A binder for this archaeal SCP2 domain-containing protein faced a mixed chemical problem. The site offered greasy leucine, methionine and tyrosine side chains on helices, alongside lysines, aspartates and a polar loop. Covering the greasy parts releases water, but any polar group buried with them needs a new partner.

The target sequence: MKDTLQQLVLKVNKKFQDDPKYREKLKDVKKSVNLEFDGKDNYHFYLENAHLSDVEEGKIDADVNVMVSSEVFSKILSKEIDPLTAYLTKQIKIKASLMDKLLISDLLK

The starting binder, a 122-residue nanobody: EVQLLESGGGEVQPGGSLRLSCAASGSGSKFYFSSWYRQAPGKQREWVSTIIFNGRILYAESVKGRFTISRDNAKNTLYLQMSSLRAEDTAVYYCAREVESPDGKGEEKKYWGQGTLVTVKP

The two are predicted to dock like this:
């Protein structure tokens, strides 16, 4: 899972580099992110200056906390399910502000 | 405190139409997610549709093309236009509206209405 997350981080960072709307939108944003998979495996990274840090193992008390199964996460990455639909149908749990939930959905499009 | 009041439920023939309304009263909270859910007898409550503050609309696959969610911000009212109704649409329909939690990290504060019954006759 760590390698899968690191590939996602690289993809999102490429999107930030290529699209000025994200750099402007996120220029003053600083957030921590924790993902818990299958109720046990935790990874975290940081968003600062429109850039995601590398993925680290371990749980933190983050600004954004996501709890999901590996299966559902793979479906989201393959675009089999929309992230907001997954949230609304309780297939993924996201503890974050409403604006951060919408940002997550937009980044995973 | 926010209070939600649904109306517009009733009995209808298969293929018929109904429009549900959900009026909000109380404080001037800004609603970020506004949703309809339904619960048929003996089943779990299921999500039907959501409209987001920025105008984005989402539907459950079972209702796409038949149901239309809308809102009137001036009247603080959420609507669900239901068309081509089927027996499987029989349920209590609930309005749910969410505001941002005070700390921004928890689950959003979610308000529920009491429900309105929709019965599609066989």
């Amino acid at each position: 899972m760590k390698d899968t997350l690191q590939q996602l981080v690289l993809k999102v960072n490429k999107k930030f580099q290529d699209d000025p709307k994200y750099r402007e939108k996120l220029k003053d944003v600083k957030k921590s992110v924790n993902l818990e998979f299958d109720g046990k495996d935790n990874y975290h990274f940081y968003l600062e200056n429109a850039h995601l840090s590398d993925v680290e193992e371990g749980k933190i008390d983050a600004d954004v906390n996501v709890m999901v199964s590996s299966e559902v996460f793979s479906k989201i990455l393959s675009k089999e399910i929309d992230p907001l639909t997954a949230y609304l149908t309780k297939q993924i749990k996201i503890k974050a502000s409403l604006m951060d939930k919408l940002l997550i959905s937009d980044l995973l499009k | 405190e926010v209070q939600l009041l649904e109306s517009g439920g009733g009995e209808v023939q298969p293929g018929g139409s109904l429009r549900l309304s959900c009026a909000a009263s109380g404080s001037g909270s800004k609603f970020y997610f506004s949703s309809w859910y339904r619960q048929a007898p003996g089943k779990q409550r299921e999500w039907v549709s959501t409209i987001i503050f920025n105008g984005r609309i989402l539907y459950a696959e079972s209702v796409k093309g038949r149901f239309t969610i809308s809102r009137d911000n001036a009247k603080n009212t959420l609507y669900l236009q239901m068309s081509s109704l089927r027996a499987e649409d029989t349920a209590v329909y609930y309005c749910a509206r969410e505001v941002e939690s005070p700390d921004g990290k928890g689950e959003e504060k979610k308000y529920w209405g009491q429900g309105t019954l929709v019965t599609v006759k066989p």

All structures and outcomes here were computed, not measured. Each round was compared with the parent sequence, the best design up to that point. Numbering runs sequentially along each chain, not by an antibody scheme, and residues belong to the binder unless marked as the target's.

## Round 1: I52V/E108P

I52, in the binding loop CDR2, rested against target L102. E108, in CDR3, touched target L98, hydrogen-bonded to its backbone and formed a salt bridge with target K101. I52V/E108P was predicted to make a better binder, and it became the parent sequence.

V52 kept its contact, while P108 lay against target S97 and L98. E98 and E100 also engaged that stretch, although K105 lost a salt bridge to target D63. Rigid proline may have helped settle the loop, but neither mutation was tested alone.

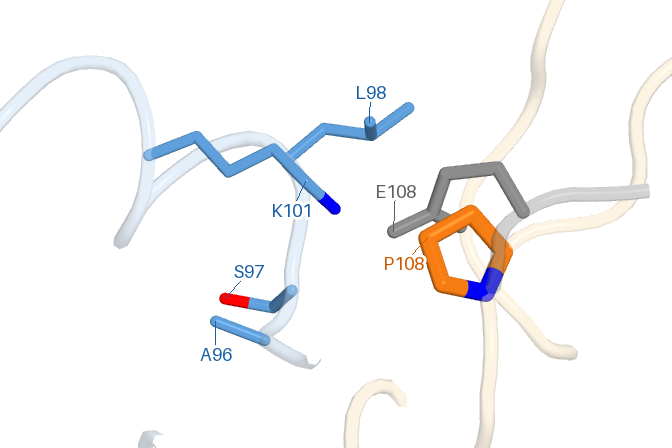
E108P beside target A96, S97, L98 and K101, with the old side chain gray, the new one orange and target residues blue. Dashes in these pictures mark polar contacts in a single prediction; only those that persist from model to model count as bonds in the text.

## Round 2: E107D

E107 in CDR3 only grazed target K95. With E107D, the modelled interaction was essentially unaffected, and the parent stayed. The shorter aspartate kept both the charge and the glancing contact, which probably explained the tie.

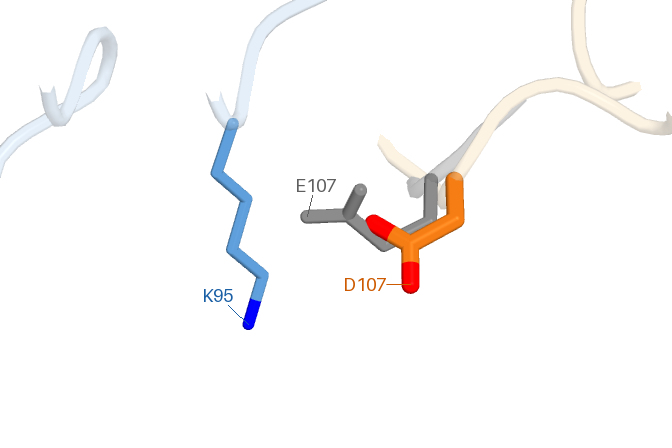
E107D beside target K95.

## Round 3: F33N

F33 in CDR1 nestled among target L84, Y87, L98 and L102. When F33N was introduced, the predicted verdict was severe impairment, with no reliable binding pose. A small polar amide was probably a poor substitute for a ring in such greasy surroundings.

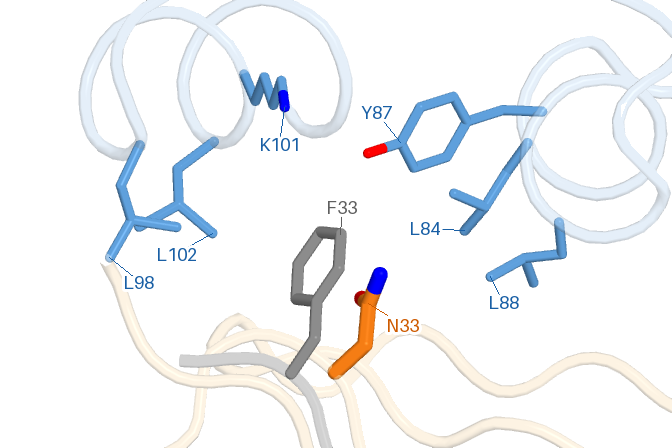
F33N with target L84, Y87, L88, L98, K101 and L102.

## Round 4: E98I

E98 in CDR3 leaned on target L98. Predicted affinity for E98I fell sharply, and the binder could not be placed with confidence. Isoleucine might seem a natural partner for leucine, so the loss suggested that glutamate's polar tip or flexibility mattered here.

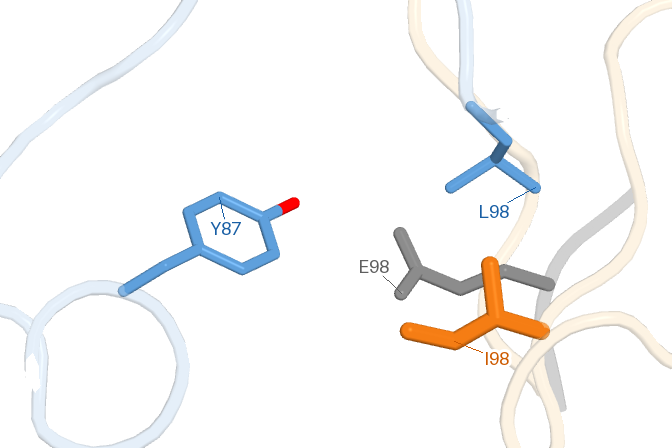
E98I with target Y87 and L98.

## Round 5: F33E/R56E

F33 covered the hydrophobic patch. R56 in CDR2 formed a salt bridge with target D82 and a hydrogen bond with target S105, close to the like charge of target K109. F33E/R56E was predicted to make a far poorer binder.

No dependable pose emerged. Burying an acid among leucines and pointing another at target D82 could each have been costly.

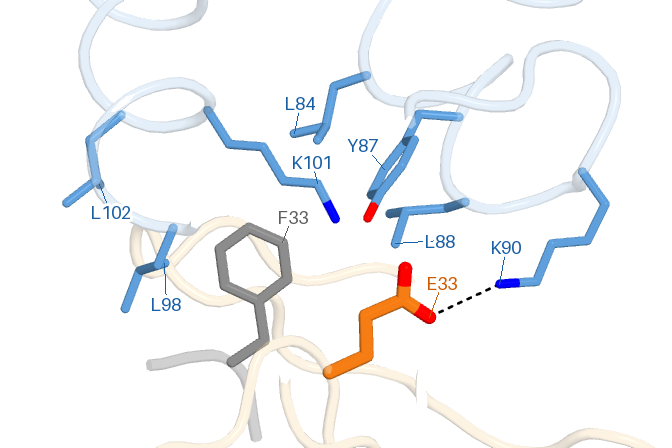
F33E with target L84, Y87, L88, K90, L98, K101 and L102.

## Round 6: F33E/F53L

Alongside F33, the CDR2 residue F53 covered target M99 and L102. With F33E/F53L, the modelled interaction was strongly disfavoured and the pose uncertain. The charge at 33, shared with the previous round, was the likelier culprit, though F53L was not isolated.

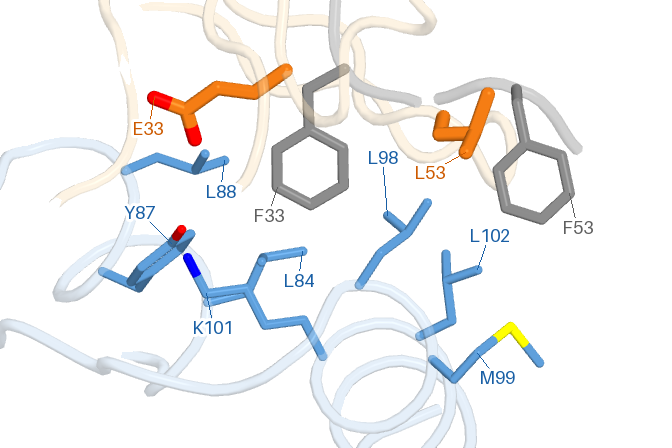
F33E/F53L with target L84, Y87, L88, L98, M99, K101 and L102.

## Round 7: R56Q/L58F

In CDR2, R56 paired with target D82 and L58 touched target L84. For R56Q/L58F, the computed verdict was impairment.

Q56 merely brushed target K109, F58 stayed on target L84, and F33 picked up target L88. That packing apparently did not repay the loss of arginine's polar bonds.

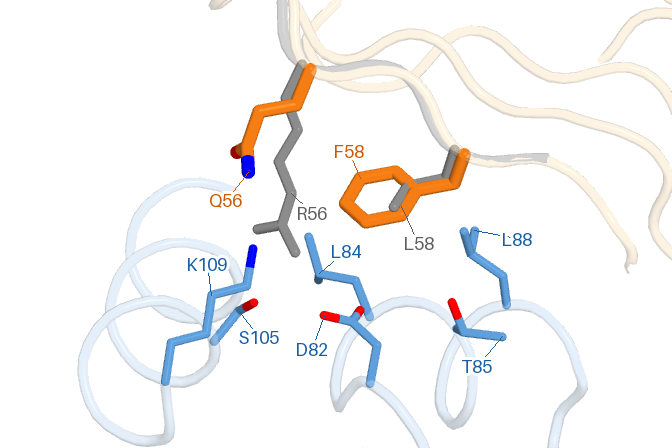
R56Q/L58F with target D82, L84, T85, L88, S105 and K109.

## Round 8: F33I

F33I put a branched hydrophobic side chain in place of the ring spanning target L84, Y87, L98 and L102. Predicted affinity went down.

I33 reached only target L98 and L102, and E100 lost a hydrogen bond to the backbone of target M99. Greasiness seemed enough to preserve a pose, but not to replace the ring's reach.

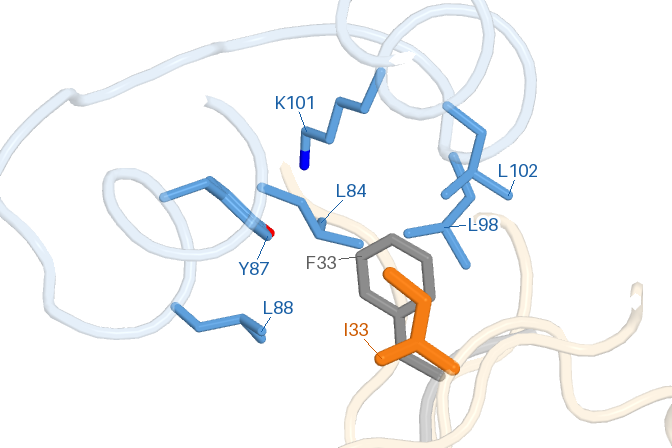
F33I with target L84, Y87, L88, L98, K101 and L102.

## Round 9: V99E/S101P

In CDR3, V99 skimmed target L98 and S101 had no lasting contact. V99E/S101P was predicted to leave a poorer binder than the parent.

The new residues were just as peripheral, but F33 lost touch with target L84. The local contacts did not explain the result, though the loop may have changed shape.

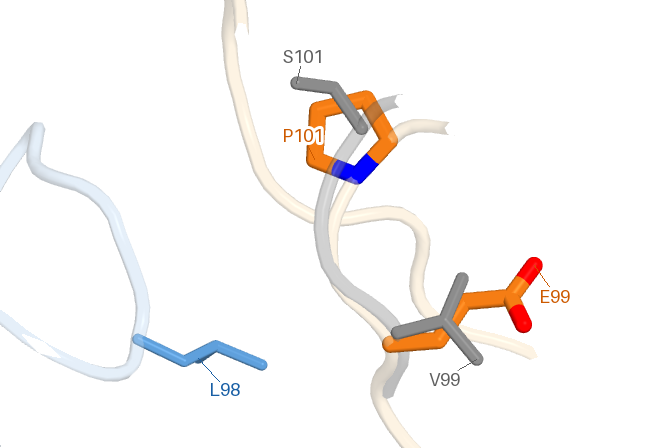
V99E/S101P near target L98.

## Round 10: Y32V/R56Y

Y32 in CDR1 lay on target L98 and M99, while R56 still bonded to target D82 and S105. With Y32V/R56Y, the modelled interaction was favoured, and both mutations were carried forward.

V32 touched only target L98. Y56 hydrogen-bonded to target K109 and met target L84, which F33 released. Trading charge repulsion for a hydrogen bond may have helped, as may reduced bulk at 32.

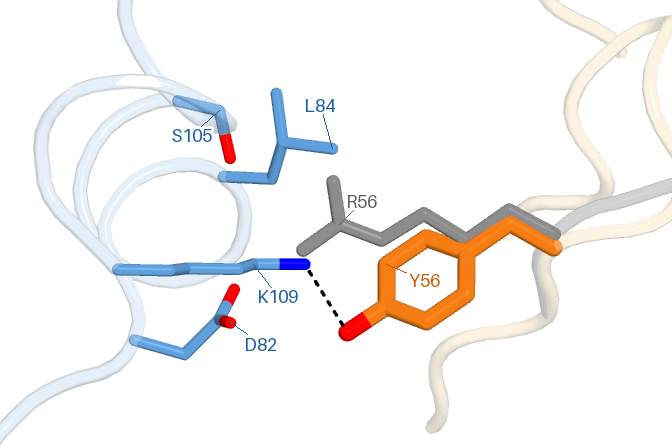
R56Y with target D82, L84, S105 and K109.

## Round 11: F33S/E100P

F33 now contacted target Y87, L98 and L102. E100 in CDR3 lay along target S97 and L98 and hydrogen-bonded to the backbone of target L98 and M99. When F33S/E100P was introduced, predicted binding was badly impaired.

There was no trustworthy pose. Serine lacks the ring's surface and proline's side chain cannot accept hydrogen bonds, so either could have been responsible.

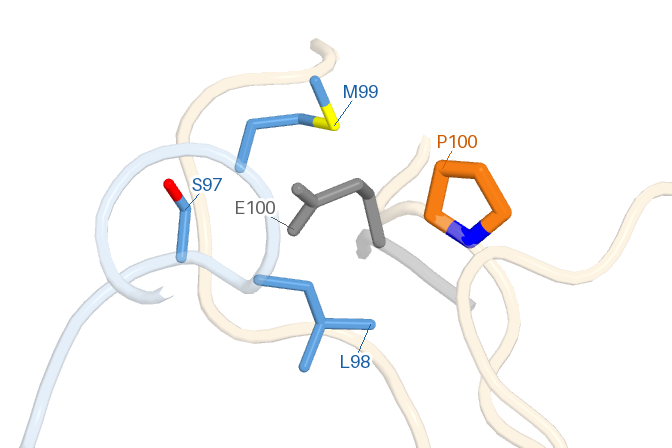
E100P, laid onto the parent's pose, with target S97, L98 and M99.

## Round 12: V32Y/E107D

V32 touched target L98, and E107 grazed target K95 and A96. Predicted affinity for V32Y/E107D dropped steeply.

Y32 regained target M99, while D107 made no stable contact. These changes hardly explained so large a loss. E107D had been neutral earlier, which cast suspicion on tyrosine, but that was in a different parent.

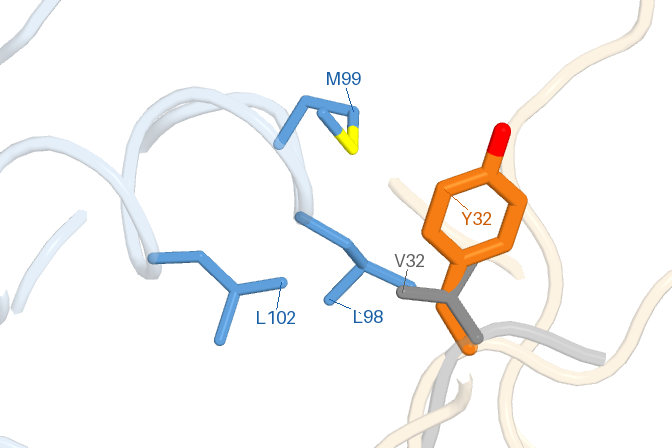
V32Y with target L98, M99 and L102.

## Round 13: F31R

F31 in CDR1 had no consistent contact with the target. F31R was predicted to make a far better binder, and it became the parent sequence.

R31 rested on target M99, probably through its hydrocarbon stem. F33 traded target L102 for target L84, F53 gained target L98 as V32 left it, and N54 reached target L102. With no new salt bridge, the benefit seemed to come from rearranged packing.

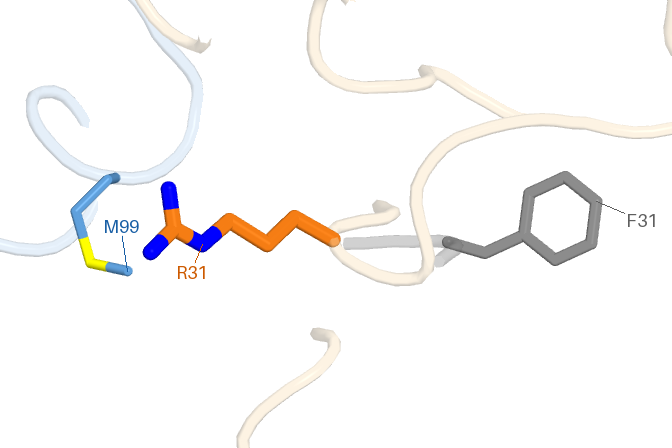
F31R beside target M99.

## Round 14: R31S/F33L

R31 lay on target M99, and F33 on target L84, Y87 and L98. With R31S/F33L, the computed interaction was disfavoured.

S31 lost contact and L33 only skimmed the patch. F53, N54 and E98 also shed contacts, despite gains by V32 and Y56. Both replacements were probably too short to maintain the fit.

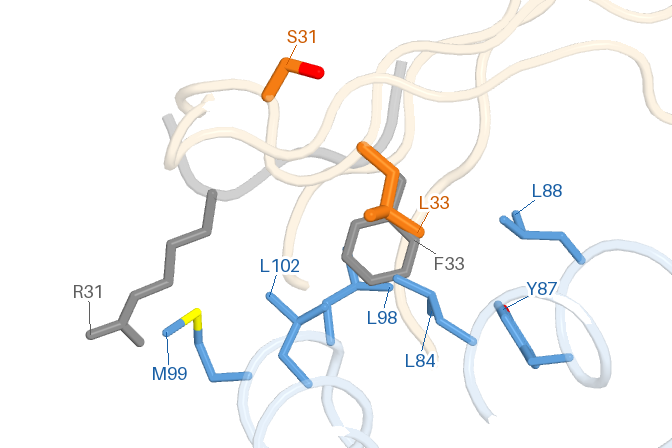
R31S/F33L with target L84, Y87, L88, L98, M99 and L102.

## Round 15: E100L/E107W

E100 held the backbone of target L98 and M99, while E107 now touched target K95 and hydrogen-bonded to the backbone of target A96. For E100L/E107W, the predicted verdict was heavy impairment, without a credible pose. Neither replacement can accept hydrogen bonds as glutamate does, which plausibly unmoored CDR3.

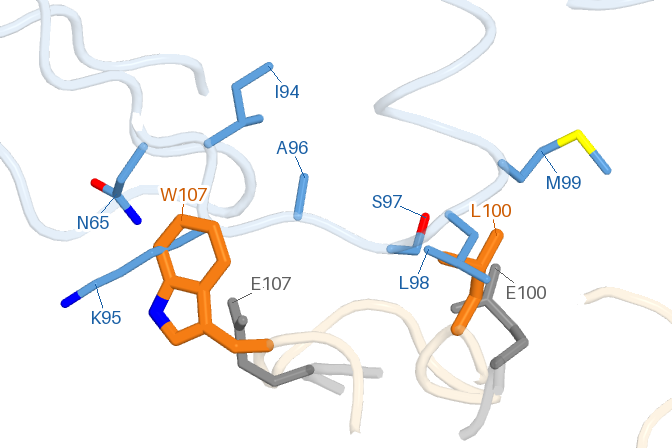
E100L/E107W, laid onto the parent's pose, with target N65, I94, K95, A96, S97, L98 and M99.

## Round 16: F33I/F53W

F33 met target L84, Y87 and L98, and F53 covered target L98, M99 and L102. Predicted affinity for F33I/F53W declined.

W53 kept the same partners, but I33 retained only target L98, and N54 left target L102. The resemblance to round 8 suggested that a larger ring at 53 could not make up for losing the one at 33.

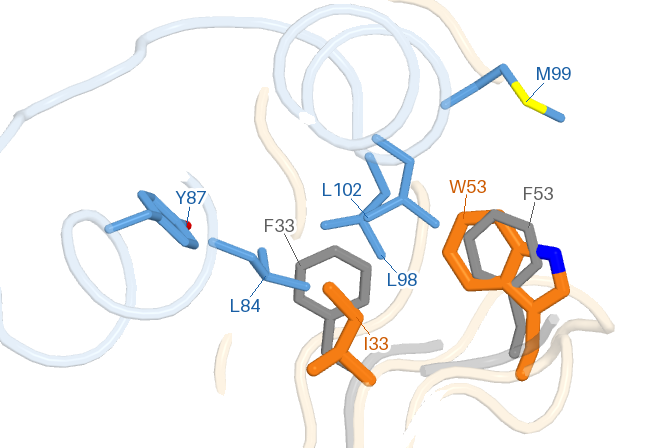
F33I/F53W with target L84, Y87, L98, M99 and L102.

## Round 17: Y56V/E100G

In this parent, Y56 touched target L102 and hydrogen-bonded to target D106, while E100 gripped the target backbone. Y56V/E100G was predicted to leave a much poorer binder.

V56 made no lasting contact and G100 only brushed target L98. F33 regained target L102 as N54 lost it. Removing hydrogen bonds and packing from both loops likely caused the fall.

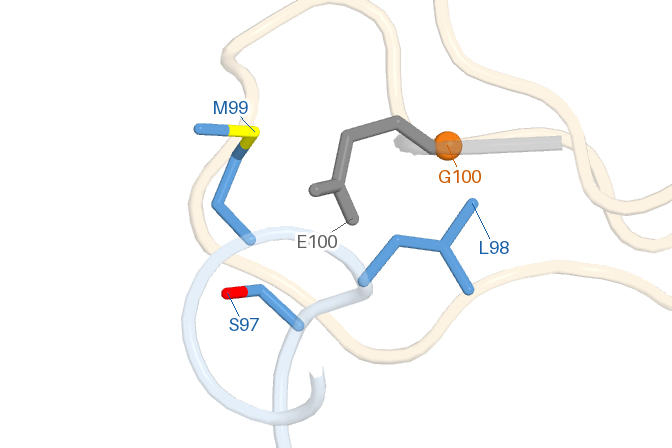
E100G with target S97, L98 and M99.

## What this target wants

The best design came from round 13 and carried F31R/Y32V/I52V/R56Y/E108P. Its predicted binding was far better than the starting design's, with a confidently modelled interface.

The final sequence: EVQLLESGGGEVQPGGSLRLSCAASGSGSKRVFSSWYRQAPGKQREWVSTIVFNGYILYAESVKGRFTISRDNAKNTLYLQMSSLRAEDTAVYYCAREVESPDGKGEPKKYWGQGTLVTVKP

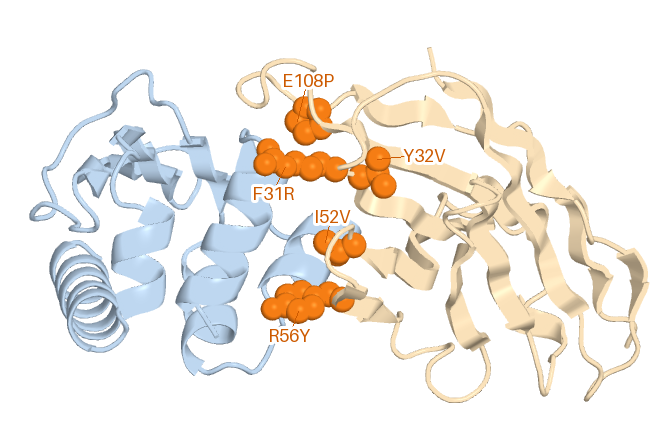
The final complex, with the target pale blue, the binder pale orange and side chains that differ from the start as orange spheres.

The predictions favour aromatic cover for the target's helical leucines, above all from F33. Every variant that replaced it fared worse, and those with a polar residue there lost a reliable pose. F53 extended the cover over target M99 and L102, while W47, T50 and L58 together met target L84, T85, L88 and T89, though their individual contributions were untested.

Around that core, the predictions favour a long arginine at 31, the only improvement traced to a single mutation. They also favour a small V32 together with a Y56 that both packs and hydrogen-bonds, and V52 together with a rigid P108.

In CDR3, they favour keeping the glutamates: E98 for target Y87, E100 for the backbone of target L98 and M99, and, less certainly, E107 for the backbone of target A96. The changes to avoid are shrinking or charging position 33 and trading those hydrogen-bond acceptors for greasy side chains, even next to a leucine.